# Fitting a minibinder's sheet against the helices of a RidA protein

The site on this bacterial RidA family protein poses a problem of mixed chemistry. Its helices expose acidic and other polar side chains around a patch of histidine, serine and tyrosine. A binder has to cover that patch closely while offering partners to polar groups that would otherwise bond with water. All structures and binding outcomes described here come from a structure prediction model, not from experiments.

Target sequence: MRVHEVIHTDKGPAALGPYSQATKLPVGDRSLVFVAGQIPLDPETGELIGGSAGDQAHRVMQNVQVILEAAGSSLDQVLKTTIFLSSMDLFAEVNEAYASYFVDAPPARATVAVAGLPKNVEVEIEVLGYC

Starting minibinder, 78 residues: MIYFVVTTAGEVLRLERDGDRSRLTILANVKNPELRAKAGSPDIRFLLYRTSSGSRYLLVRHKNKVIFYARVKELEVQ

The binder faces the site with strands 4, 5 and 6 and the loops between them. Its Y49, Y57 and Y69 gather around target H58, while its L47, L59 and V66 cover the area of target S100 and Y101. Around the edge, polar binder residues meet the target's D55, E69, D76 and E93. Each mutant is made from, and compared with, the current lead, which at first is the starting design.

## The patch around target Y101 and its acidic border

The first mutant combines I26A, S52P, L59I and R61Y, and the model finds it less likely to bind. In the lead, binder L59 rests against target S100 and Y101, and binder R61 hydrogen bonds to the backbone of S100 while leaning on target V103. Binder S52 only grazes the target, and I26 makes no lasting contact. The mutant cannot be placed reliably, and no single substitution can be blamed.

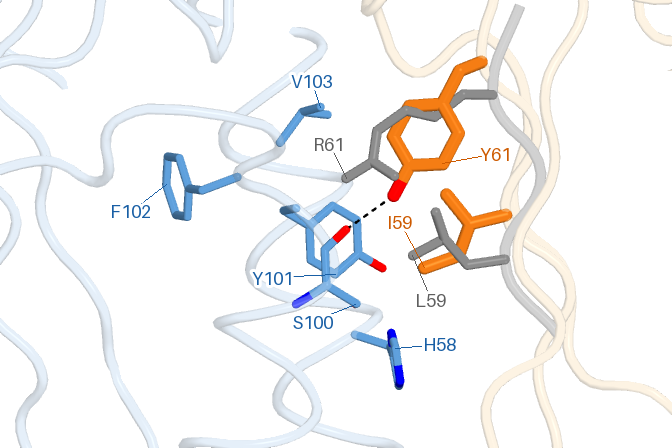
Binder substitutions R61Y and L59I are shown near target S100, Y101 and V103, with old side chains in gray, new ones in orange and target residues in blue. Each close-up shows one of several predicted models, with close polar atoms joined by dashes; the text follows the consensus of the predictions, so the two can differ.

V66Y, on strand 6, lowers the predicted likelihood of binding. The valine lies against target Y101 and makes a backbone hydrogen bond to target Q65. The tyrosine's position is uncertain, but its bulk may keep the strand from approaching closely enough for that bond.

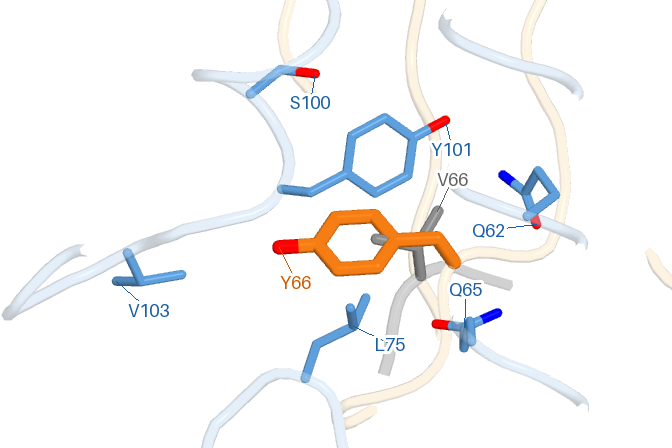
Binder V66Y is shown with target Q62, Q65, L75 and Y101.

With K65R, next door on the same strand, the design is more likely to bind, by the model, and becomes the current lead. Lysine and arginine both lie against target E69 and form a salt bridge with it, so the contacts alone do not explain the gain. Arginine's broad, flat guanidinium group may meet the carboxylate with better geometry.

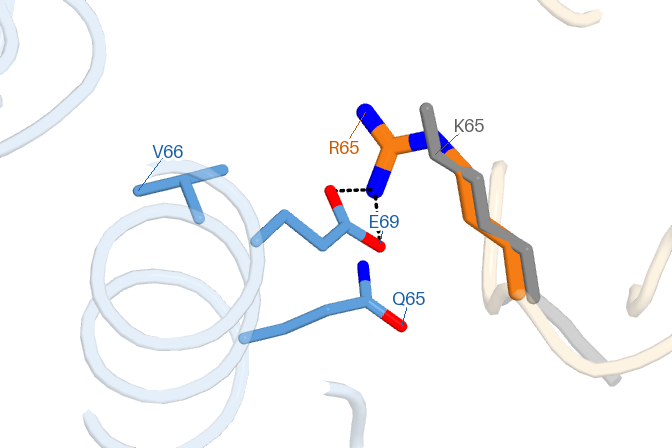
Binder K65R is shown beside target Q65 and E69.

## Target H58 and the neighboring helix surface

Y57E, on strand 5, makes binding less likely in the model. The tyrosine covers target G54 and H58 and hydrogen bonds to target S52 and D55, including the D55 backbone. No dependable pose emerges for the glutamate, which plausibly suffers both from losing the ring and from bringing a negative charge near D55.

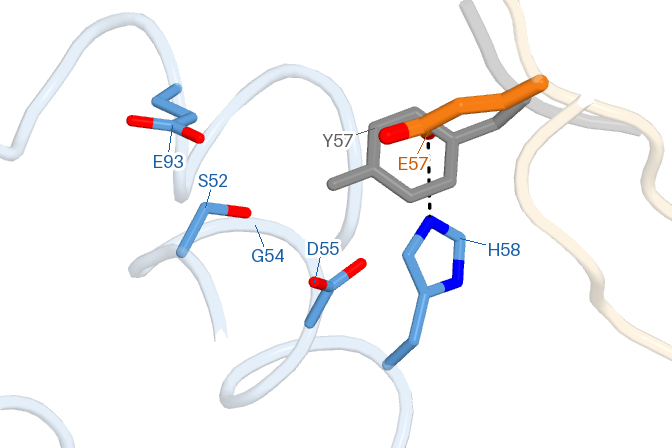
Binder Y57E is shown with target S52, G54, D55 and H58.

A mutant carrying S53H, S55H, V66N and Y69R is far less likely to bind, according to the model. In the lead, binder S53 hydrogen bonds to target E93, which binder S55 just brushes. Binder V66 sits on target Y101, and binder Y69 on target H58 and Q62. Making both packing residues strongly polar could be costly, but the changes are not separated and the new arrangement is unresolved.

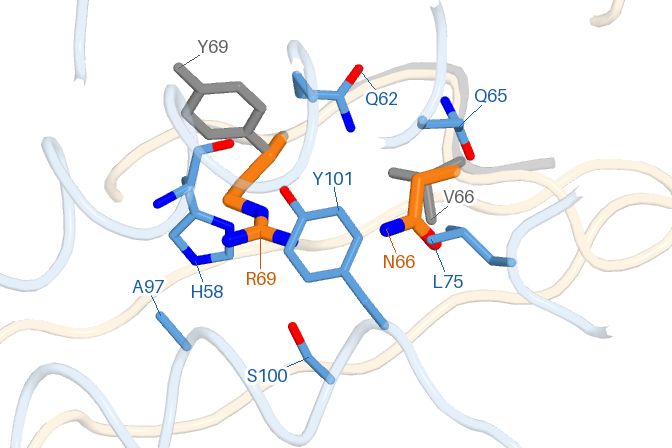
Binder Y69R and V66N are laid onto the lead's pose near target H58, Q62, Q65 and Y101.

Y69F leaves the predicted chance of binding about the same, and the lead keeps its tyrosine. Phenylalanine covers target H58 and Q62 just as tyrosine does, although elsewhere binder T51 loses its hydrogen bond to target E93. Because the two side chains differ only by a hydroxyl, that group appears to contribute little here.

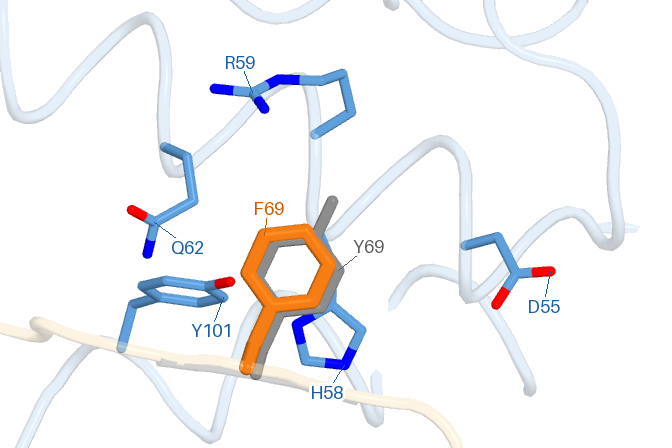
Binder Y69F is shown with target H58, R59 and Q62.

The model rates V66P less likely to bind. Proline keeps the contact with target Y101 and the backbone hydrogen bond to target Q65, presumably through its carbonyl, since it has no amide hydrogen. It adds packing against target Q65 and L75, and binder Y57 settles against target D55. However, binder L47 leaves target S100, and binder T51 and N64 lose their hydrogen bonds to target E93 and D76. Proline fits poorly in most strands, so a local gain may come at the price of distorting the wider interface.

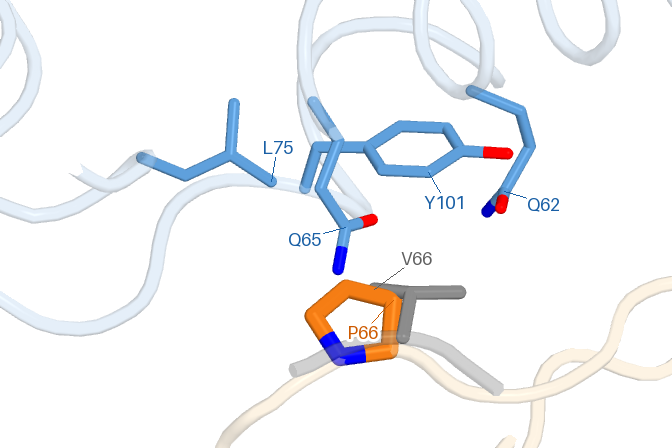
Binder V66P is shown among target Q62, Q65, L75 and Y101.

Y49H, on strand 4, sharply reduces the modelled likelihood of binding. The tyrosine hydrogen bonds to target H58 and lies against both H58 and target E96. The mutant has no trustworthy pose, but histidine is shorter and more polar, and may be unable to span the same gap.

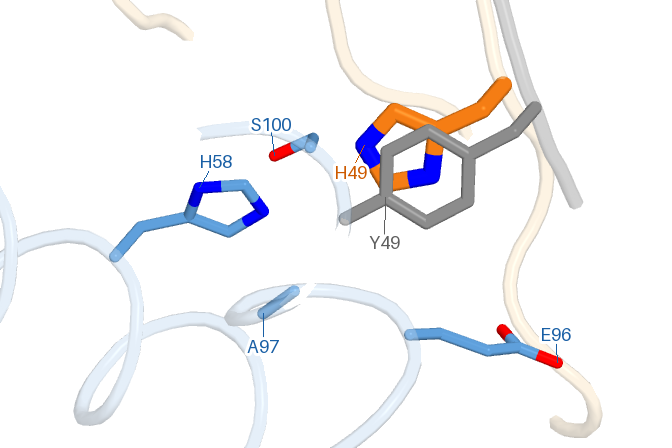
Binder Y49H is shown with target H58, E96, A97 and S100.

## The central strand and the flanking salt bridges

L59Y, in the middle of strand 5, is far less likely to bind, by the model. The leucine fits against target S100 and Y101, whereas the tyrosine mutant cannot be positioned with confidence. A rigid ring may need more room than exists between sheet and helix.

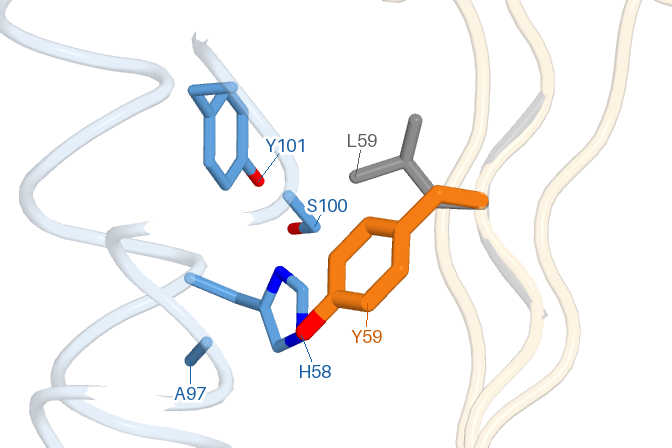
Binder L59Y is laid onto the lead's pose beside target H58, S100 and Y101.

Together, S53K, Y57H, Y69T and R71H make predicted binding much less likely. They replace two tyrosines that flank target H58, the serine that bonds to target E93, and an arginine that pairs with target D55 and hydrogen bonds to target S52. What the new residues touch is unclear, and the loss cannot be divided among them.

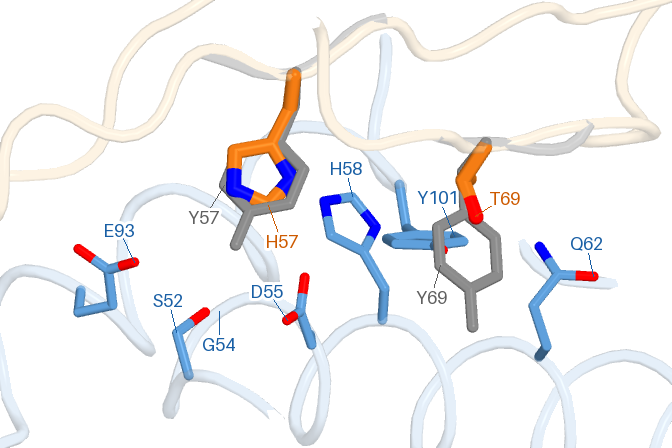
Binder Y57H and Y69T are superimposed on the lead's pose near target D55, H58 and Q62.

With L59W, the computed likelihood of binding falls steeply. The leucine's contacts with target S100 and Y101 give way to an uncertain pose. Tryptophan is larger still than tyrosine, which supports the inference that space here is limited.

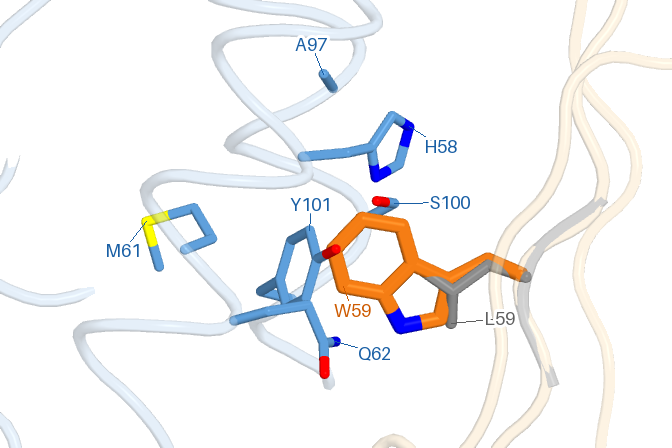
Binder L59W is placed on the lead's pose among target H58, M61, S100 and Y101.

The combination of S53R, L59V, R65S and R71K is about as likely to bind as the current lead, by the model, and is not carried forward. Binder R53 trades a hydrogen bond to target E93 for a salt bridge, while binder S65 makes the opposite trade at target E69. Binder K71 keeps the salt bridge to target D55 but not the bond to target S52, and binder V59 reaches target S100 but not Y101. Elsewhere, binder V66 gains a backbone hydrogen bond to target Q62, binder T51 loses its bond to E93, and binder N64 parts from target D76. A level result may conceal gains and losses that cancel.

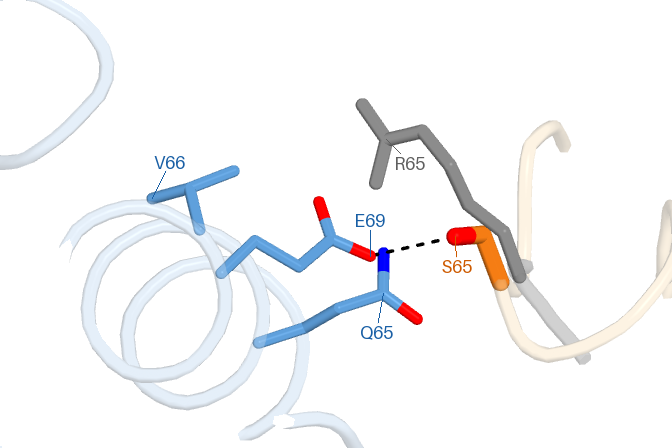
Binder R65S is shown beside target Q65 and E69.

L59Q leaves the design less likely to bind in the prediction. Glutamine is close to leucine in size, so bulk is an unlikely cause. Its placement is unresolved, but burying an amide where leucine touches target S100 and Y101 probably costs hydrogen bonds to water without replacing them.

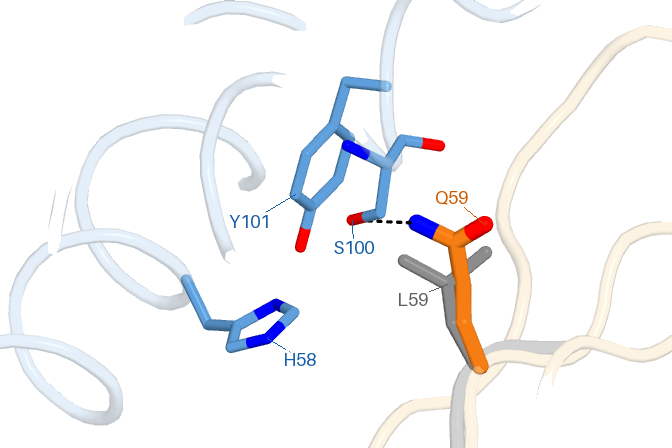
Binder L59Q is shown with target H58, S100 and Y101.

L59V alone is far more likely to bind, by the model, and becomes the current lead. Valine stays against target S100 and no longer touches target Y101. Binder Y49 also loses its packing on target H58, and binder T51 its hydrogen bond to target E93, so the contacts do not account for the gain. A small, nonpolar, β-branched residue favors strand structure and may let the sheet sit more comfortably. The result also suggests that the accompanying S53R, R65S and R71K, as a group, offset this benefit in the earlier mutant.

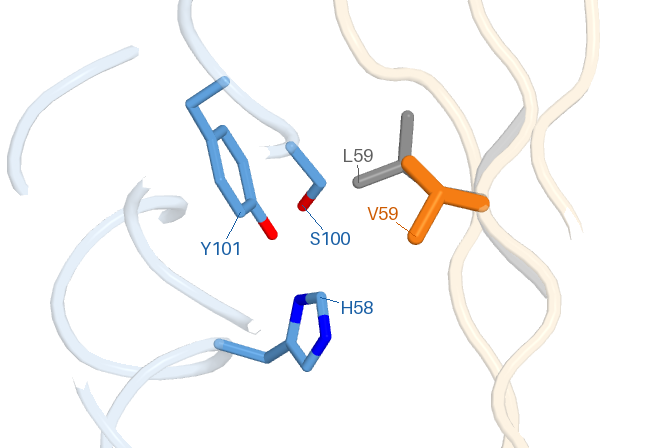
Binder L59V is shown with target H58, S100 and Y101.

## The outer strands and the loop beside target E93

Y69Q brings a large drop in the predicted likelihood of binding. The tyrosine lies across target H58 and Q62, while the glutamine mutant finds no reliable placement. Since phenylalanine is tolerated here, the broad aromatic surface seems to be what matters.

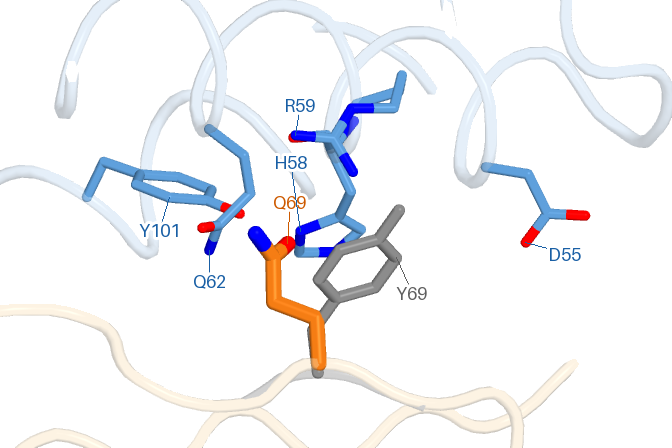
Binder Y69Q is laid onto the lead's pose near target H58, R59 and Q62.

The model judges a mutant with S52L, Y57N, V66Y and R71N far less likely to bind. In the current lead, the backbone of binder S52 bonds to target E96, and that of binder V66 to target Q62 and Q65. Binder Y57 and R71 both hold target D55. The new contacts are unknown. V66Y is unfavorable by itself in the starting design, and replacing the partners of D55 may add to the cost.

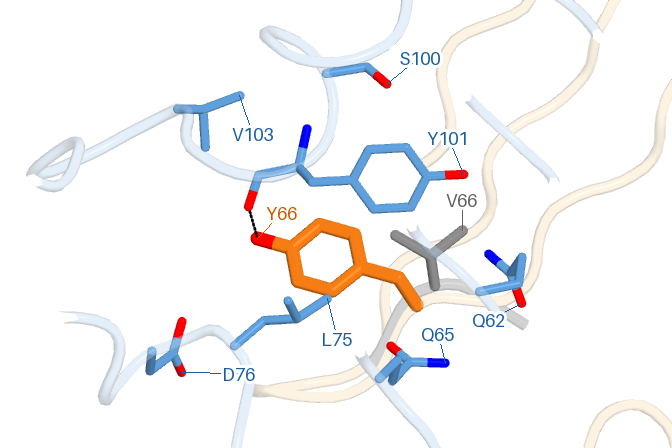
Binder V66Y is shown with target Q62, Q65, L75 and Y101.

Combining T51E, Y57S, V66Y and Y69H makes binding much less likely, as computed. The substitutions put an acid where binder T51 touches target E93, alter two rings beside target H58, and enlarge the residue facing target Y101. Charge repulsion, lost packing and crowding are all plausible, but with no settled pose and several changes at once, none can be singled out.

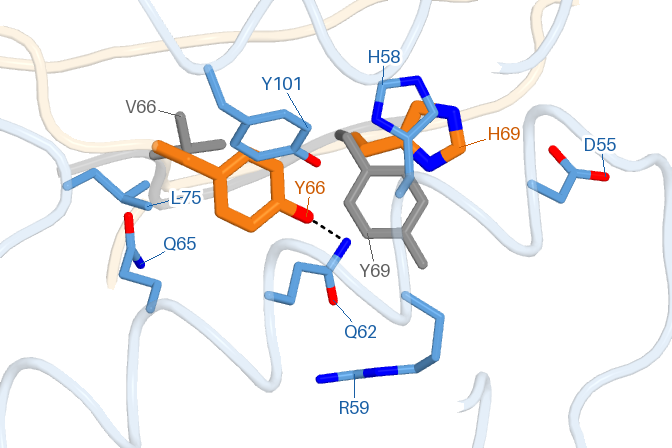
Binder V66Y and Y69H are shown with target H58, Q62, Q65 and Y101.

A mutant with T8E, S22Q, T51S and S55I is more likely to bind, according to the model, and takes over as the current lead. Binder positions 8 and 22 have no stable target contact before or after. Binder S51 hydrogen bonds to target E93, which the threonine only rests against, and binder I55 comes into light contact with target S52 and E93. The adjoining binder loop also engages more fully: its S52 gains hydrogen bonds to the side chain and backbone of E93, and its S53 adds a bond from its own backbone. This network may explain the improvement, though no one substitution can take the credit.

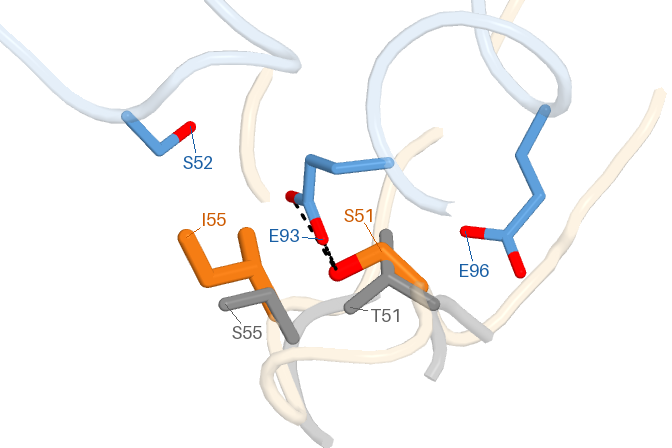
Binder T51S and S55I are shown with target S52, E93 and E96.

## The interface as a whole

This lead is the best design of the series. It carries T8E, S22Q, T51S, S55I, L59V and K65R, and the model finds it far more likely to bind than the starting design, with a confidently predicted interface.

Final sequence: MIYFVVTEAGEVLRLERDGDRQRLTILANVKNPELRAKAGSPDIRFLLYRSSSGIRYLVVRHKNRVIFYARVKELEVQ

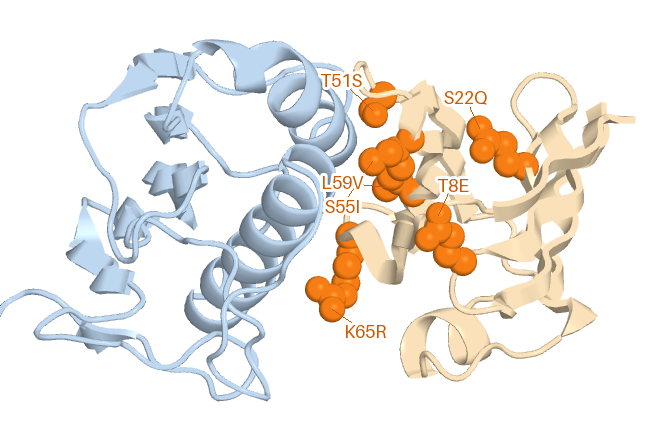
The whole final complex is shown with the target in pale blue, the binder in pale orange and the side chains that differ from the start as orange spheres.

The predictions favor large aromatic side chains around target H58: tyrosine at binder positions 49 and 57, where it both packs and hydrogen bonds, and tyrosine or phenylalanine at 69. Facing target S100 and Y101, they favor compact nonpolar residues, with valine the best of those tried at binder positions 59 and 66. Binder L47 and R61 complete this patch, though neither is tested alone.

At the acidic border, the model prefers arginine to lysine at binder position 65, opposite target E69. The best design also keeps binder R71 against target D55 and surrounds target E93 with serines at binder positions 51 to 53, although the evidence for these comes only from combined substitutions. The choices to avoid in the binder, by these predictions, are large rings or a polar amide at 59, tyrosine or proline at 66, and smaller polar or charged replacements for the aromatic residues at 49, 57 and 69.